Interviewer: The target is a PIN domain protein from Treponema primitia.

Target sequence: MEKVFIDSDIILDVLLYRDPFALPAAELFELGSNSNVQLFTTPVVLANVFYMLRKSFGNDKAKTKLYELRSIIHIVPINEKTVDSGLSSKFSDFEDSLQYFAAKENKITILVTRNTKDYPIKDMAVQTAEEYIKSRTDGTDG

Starting minibinder: SDEARERAAKLLDAFLANSSDFPEDIVEKIRELFAKYGRNFALALIIVNAIDKLLAKDDEDAEEKVKEFLEKMLEKFEEKYEEEEE

In silico complex, binder last:
Amino acid sequence: MEKVFIDSDIILDVLLYRDPFALPAAELFELGSNSNVQLFTTPVVLANVFYMLRKSFGNDKAKTKLYELRSIIHIVPINEKTVDSGLSSKFSDFEDSLQYFAAKENKITILVTRNTKDYPIKDMAVQTAEEYIKSRTDGTDG
Amino acid sequence: SDEARERAAKLLDAFLANSSDFPEDIVEKIRELFAKYGRNFALALIIVNAIDKLLAKDDEDAEEKVKEFLEKMLEKFEEKYEEEEE
């Protein structure tokens, strides 16, 4: 079962309905919900998602949406090692470095994001949700 | 899959339970979409979250915008999937 890391934009594309990105991101969540893939993110991503959801929906509905999301995603930790790795890295965005190192520390080799340029890395497959979904339907003979 | 269909049904039930203010014609359109495309948890996510976003704007015409969205989604899904009725 493939392990796939998702960032804040993928989650927000669904939960804030951001067209035209929402549908491929929702298709990825469907793969996670039926155990075809394992979806992962970090507490930092969830905090950012909550902040954005609260602005649109208020505190109670934002918590409800995160609670439901947790039924289909797994959380990987961010600890001192993760932070120190991010601080030592050349990532231009420190938050992106935390996502990368959390994924790497948990042996996740596929990272799905809306802006693949945010992760200029070579040791993971960095894809958009649309690219990932297409690669599963077009790729192997299954 | 059966799991995806079950999750979609639970999502719809929870959504409708929390939205007692919906006019009956909106509820019927939501149920029609789920009956035709019930295997699609992705479509359930899109519908629920798009409706929530439209209602969150607190516009006086939010209910009409929801109806327009549902009609467009019905057309889009029929074109994309060429639904075959059984």

Designer: Nothing here is measured; every structure and outcome is a computed prediction.

Interviewer: The first candidate is A50→V. What happens?

Designer: It underperforms the starting design in silico. Either side chain, on the binder's third helix, rests against target Y17, so the extra bulk finds no new partner. Binder R7, F41 and A42 each lose a contact while others form, suggesting that valine nudges the fit.

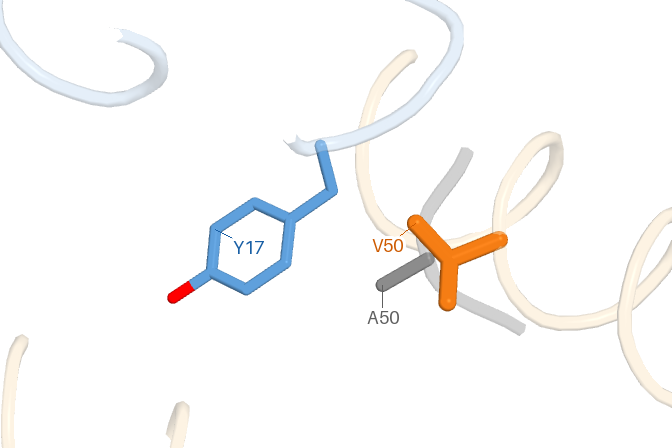
A50→V beside target Y17, with the old side chain gray, the new one orange and target residues blue. Only one of the repeated predictions is pictured each time, with dashes for its possible hydrogen bonds; the description keeps to bonds found in a majority of the models.

Interviewer: And next door, N49→M?

Designer: It is predicted to bind far worse. Binder N49 lies against target L15 and hydrogen-bonds to K65. Methionine cannot make that bond and may be too long, though the complex is too uncertain to show where it goes.

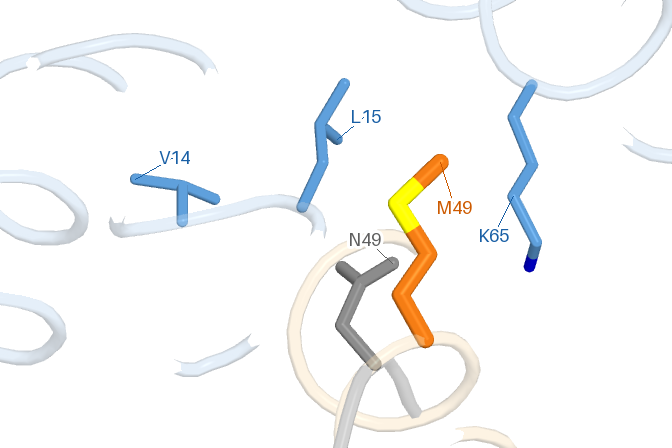
N49→M with target V14, L15 and K65.

Interviewer: What about E3→M + R7→D + I46→L?

Designer: That ranks worse. On the binder's first helix, E3 only grazes the target, but R7 hydrogen-bonds to the backbone of target S33. Neither replacement keeps a lasting contact. Leucine preserves I46's contacts with target Y17, A22, L23 and A26, and adds V14. I suspect the lost arginine, but the effects cannot be separated.

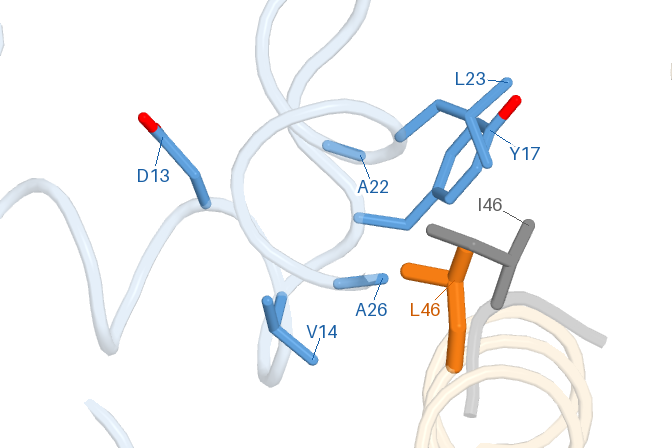
I46→L among target D13, V14, Y17, A22, L23 and A26.

Interviewer: How does A4→P + A42→F + K53→R fare?

Designer: It is expected to be a much weaker binder, with no reliable placement. Binder A42 nestles against target A26, E27 and E30, where phenylalanine may not fit. Proline could disrupt the first helix, and arginine could alter K53's hydrogen bond to the backbone of target L16. Any of them might contribute.

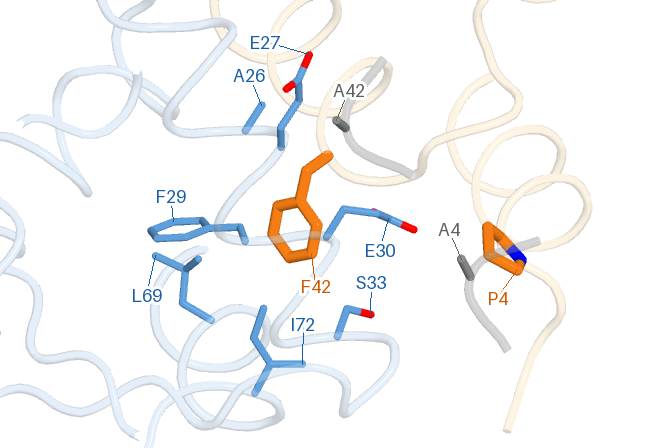
A42→F and A4→P with target A26, E27, F29, E30, S33, L69 and I72.

Interviewer: And A42→I alone?

Designer: It is predicted to destabilize the complex. Isoleucine reaches target F29 but gives up E27 and the backbone hydrogen bond to E30, while binder R7 lets go of target S33. A small side chain probably lets this end of the helix sit close enough to bond.

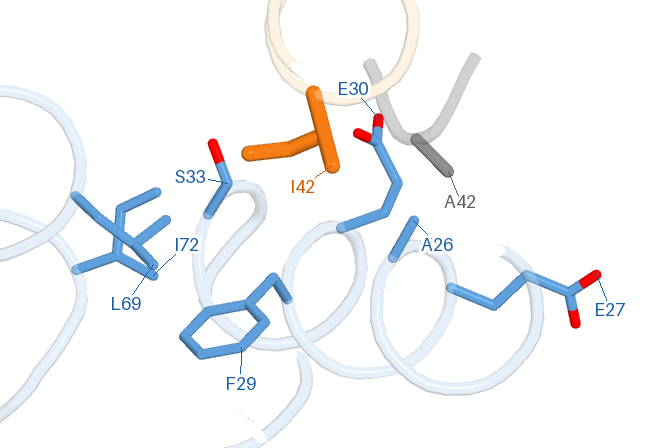
A42→I with target A26, E27, F29, E30, S33, L69 and I72.

Interviewer: What does S19→N do?

Designer: It outperforms the start in silico and becomes the working design. Neither residue at this binder loop position makes lasting contact with the target, so the contacts do not explain the gain.

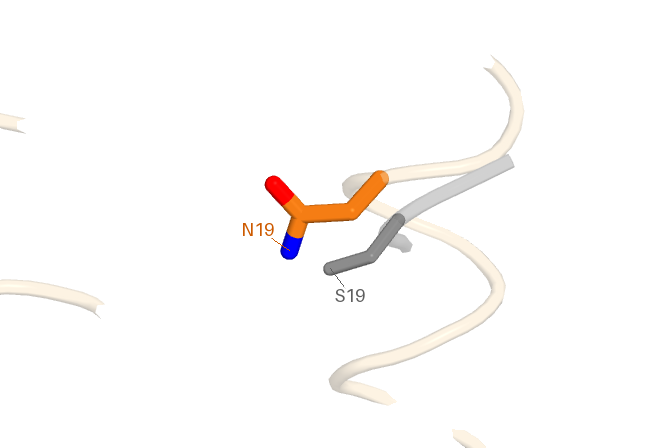
S19→N, with no target residue near enough to draw.

Interviewer: On that background, S1→G + R7→Q + F41→Q?

Designer: It ranks far worse. Binder S1 loses its hydrogen bond to target N34, and glutamine loses R7's bonds to the backbone of target S33 and S71. Binder F41 lies against target E30 and S33, whereas its replacement only brushes the surface. Together, the changes seem to loosen this edge of the interface.

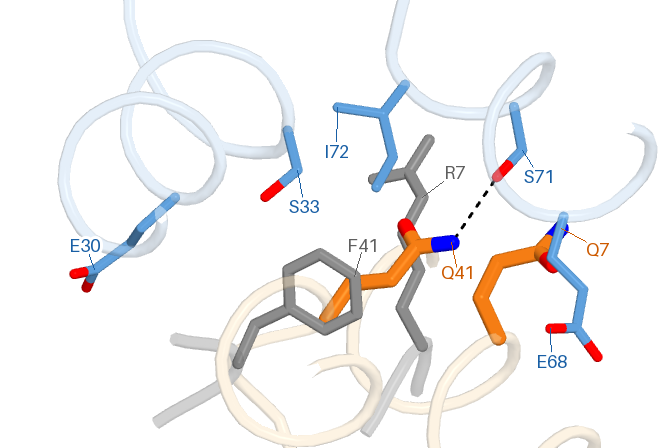
F41→Q and R7→Q with target E30, S33, E68, S71 and I72.

Interviewer: What about R7→S by itself?

Designer: It is predicted to bind worse. Serine keeps neither those backbone bonds nor the contacts with target S33 and I72. Arginine likely suits the spot because its long side chain carries several hydrogen-bond donors out to the target's backbone oxygens.

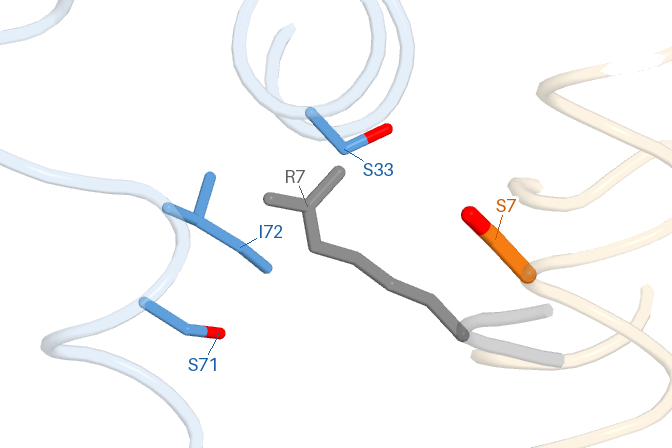
R7→S with target S33, S71 and I72.

Interviewer: And A14→N, on the same helix?

Designer: It ranks about the same, so the working design keeps alanine. Neither residue engages the target consistently, which may explain the tolerance.

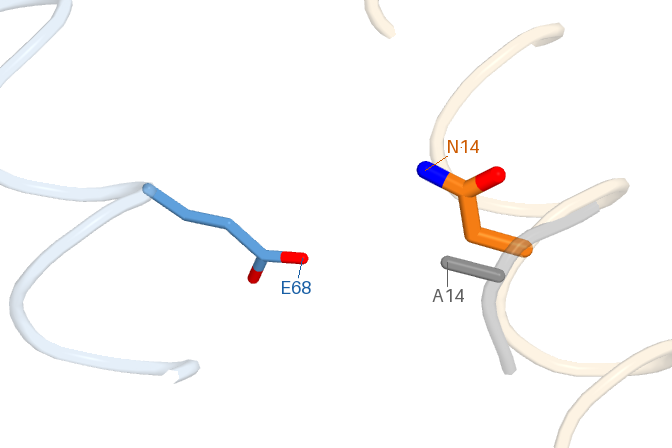
A14→N near target E68.

Interviewer: How does A50→P compare?

Designer: It underperforms badly in silico. Proline still touches target Y17, but the binder shifts, and its F41 leaves target E30 and S33 while picking up E68. Proline lacks the backbone hydrogen a helix needs, so it may distort the main binding helix.

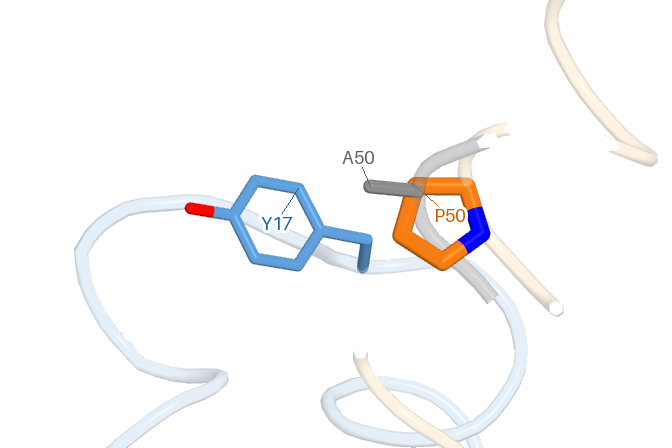
A50→P beside target Y17.

Interviewer: Then E3→Q + R7→E + A42→P?

Designer: That is predicted to destabilize the complex severely, leaving its arrangement uncertain. Glutamate lacks the donors of binder R7, and proline cannot donate A42's backbone hydrogen bond to target E30. Both are plausible causes, while binder E3 has little contact to lose.

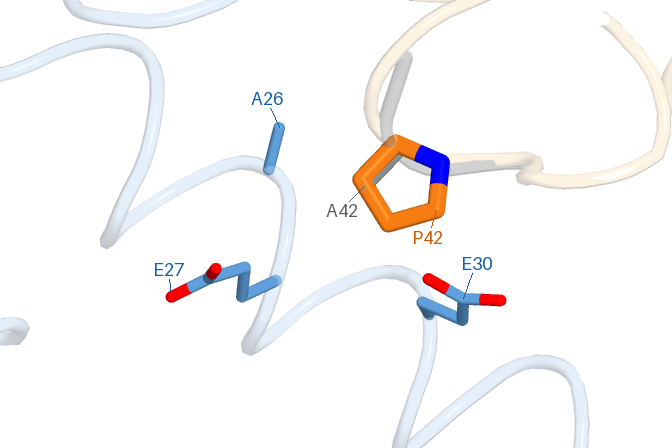
A42→P, overlaid on the earlier design's pose, with target A26, E27 and E30.

Interviewer: What happens with N49→Y?

Designer: It is expected to be a far weaker binder. In the working design, N49 fits against target V14 and L15 while bonding to K65. Tyrosine gives no dependable binding arrangement, perhaps because its ring needs too much room.

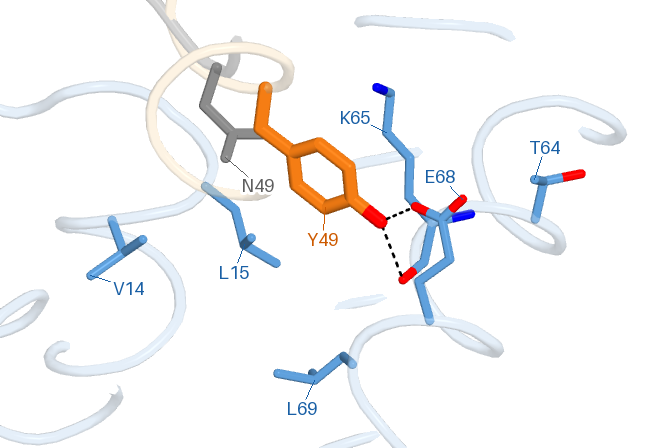
N49→Y among target V14, L15, T64, K65, E68 and L69.

Interviewer: And N49→K?

Designer: It ranks far worse, also without a trustworthy placement. Lysine would bring a positive charge near target K65. Since methionine and tyrosine also fare poorly, though, size is the simpler shared explanation.

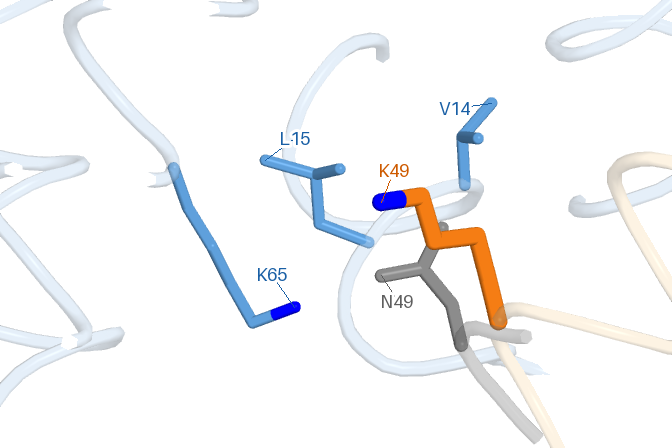
N49→K with target V14, L15 and K65.

Interviewer: What about L43→I?

Designer: Predicted binding is essentially unchanged, and leucine stays. Binder L43 only skims target L23, so losing that touch appears to cost little.

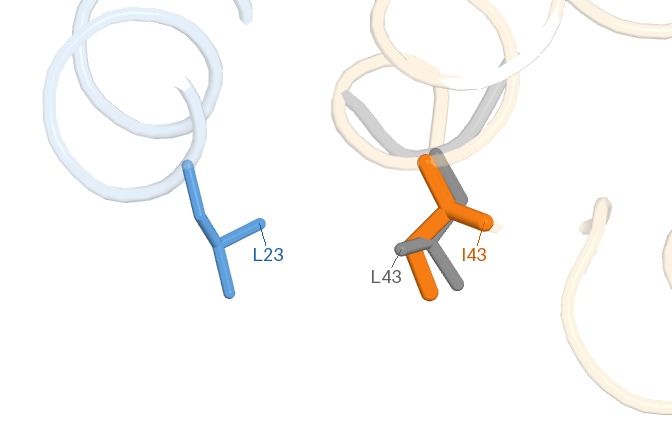
L43→I near target L23.

Interviewer: How about A42→L + I46→F + A50→P?

Designer: It is predicted to bind much worse, with no clear docking position. All lie on the third helix's binding face, running from target E30 past A26 to Y17. Added bulk at binder positions 42 and 46 could crowd it, but A50→P is very damaging alone, so this says little about the others.

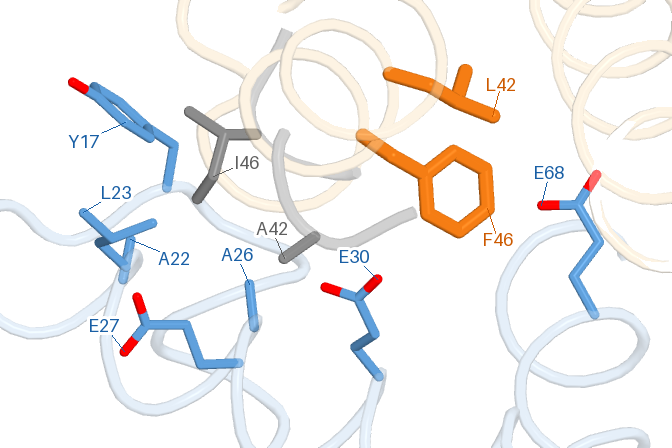
I46→F and A42→L, overlaid on the earlier design's pose, with target Y17, A22, L23, A26, E27, E30 and E68.

Interviewer: And N40→F, in the loop before that helix?

Designer: It ranks about level and is not kept. Like asparagine, phenylalanine only grazes target E30. Elsewhere, binder K76 gains a salt bridge to target D19, and binder Y81 a hydrogen bond to target E27, without evident benefit.

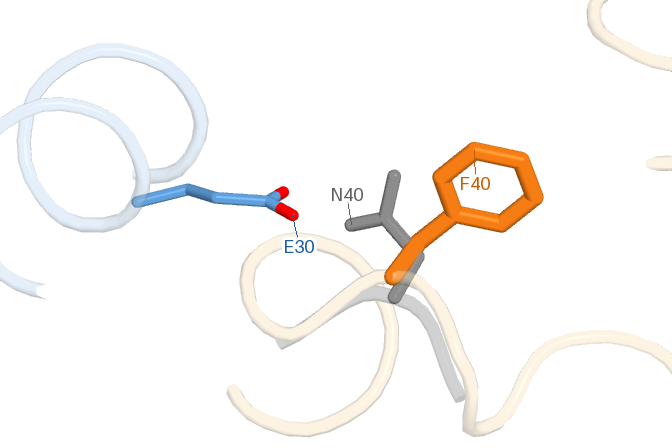
N40→F near target E30.

Interviewer: What does S1→T + R7→E + A14→I give?

Designer: In silico, it underperforms by a wide margin. The binder loses its hydrogen bonds to target N34, S33 and S71, while isoleucine merely brushes target E68. Losing R7 probably contributes, as R7→S suggests, but its share is unknown.

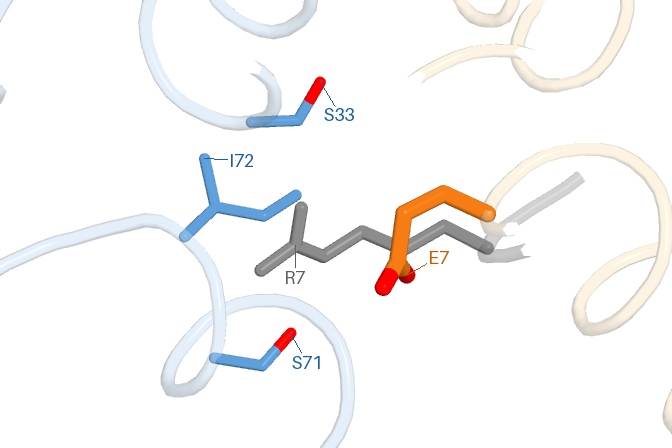
R7→E with target S33, S71 and I72.

Interviewer: And N40→G + N49→A + E75→K?

Designer: That is predicted to stabilize the complex and becomes the working design. Binder G40 makes a backbone hydrogen bond to target E30. Alanine at 49 gives up target K65 and V14, keeps L15 and gains Y17. Binder position 75 stays clear of the target. The binder also shifts, bringing its A8, L11 and F15 against target N34, S33 and E68, respectively. Smaller side chains may allow closer seating, but no replacement can take the credit alone.

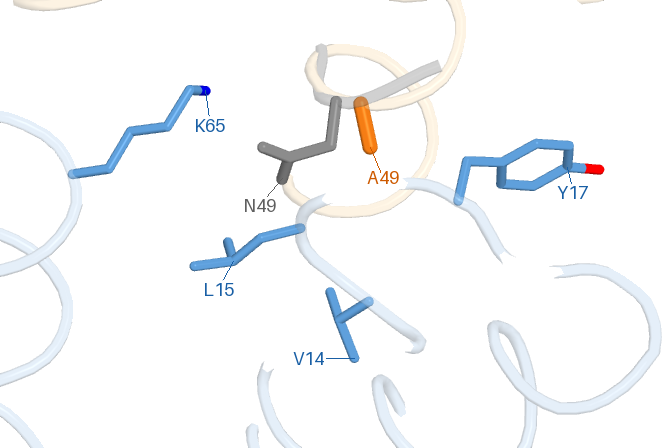
N49→A with target V14, L15, Y17 and K65.

Interviewer: Which design comes out best overall?

Designer: That one, carrying S19→N + N40→G + N49→A + E75→K. It ranks far better than the start, with a confidently predicted interface in which binder N19 now hydrogen-bonds to target E68.

Final sequence: SDEARERAAKLLDAFLANNSDFPEDIVEKIRELFAKYGRGFALALIIVAAIDKLLAKDDEDAEEKVKEFLEKMLKKFEEKYEEEEE

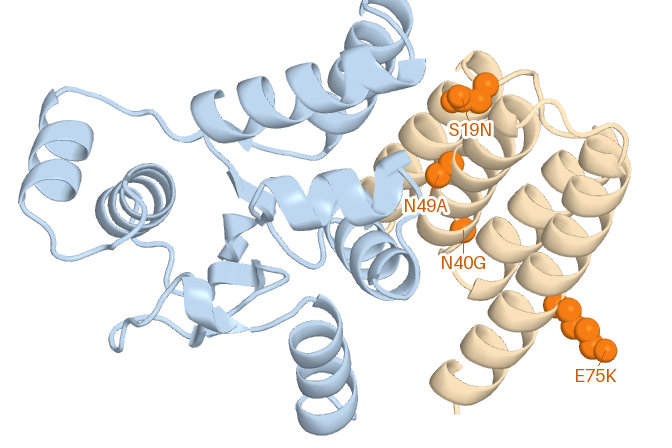
The final complex, with the target pale blue, the binder pale orange and side chains that differ from the start as orange spheres.

Interviewer: So what does this target want from a binder?

Designer: The predictions favor a closely seated helix with small residues at binder positions 42, 49 and 50. Between them, hydrophobic L45 and I46 cover the target's V14, Y17, A22, L23, A26 and F29, with binder F69 also meeting Y17. At one end, the backbone of binder G40, F41 and A42 bonds to target E30, and the F41 ring rests on target S33 and I72. At the other, binder D52 pairs with target K61 and K65, and binder K53 bonds to the backbone of target Y17. Position 7 favors arginine, which reaches the target's backbone.

The predictions argue against proline in the binding helix, extra bulk at 42 or 50, long or aromatic side chains at 49, and giving up R7.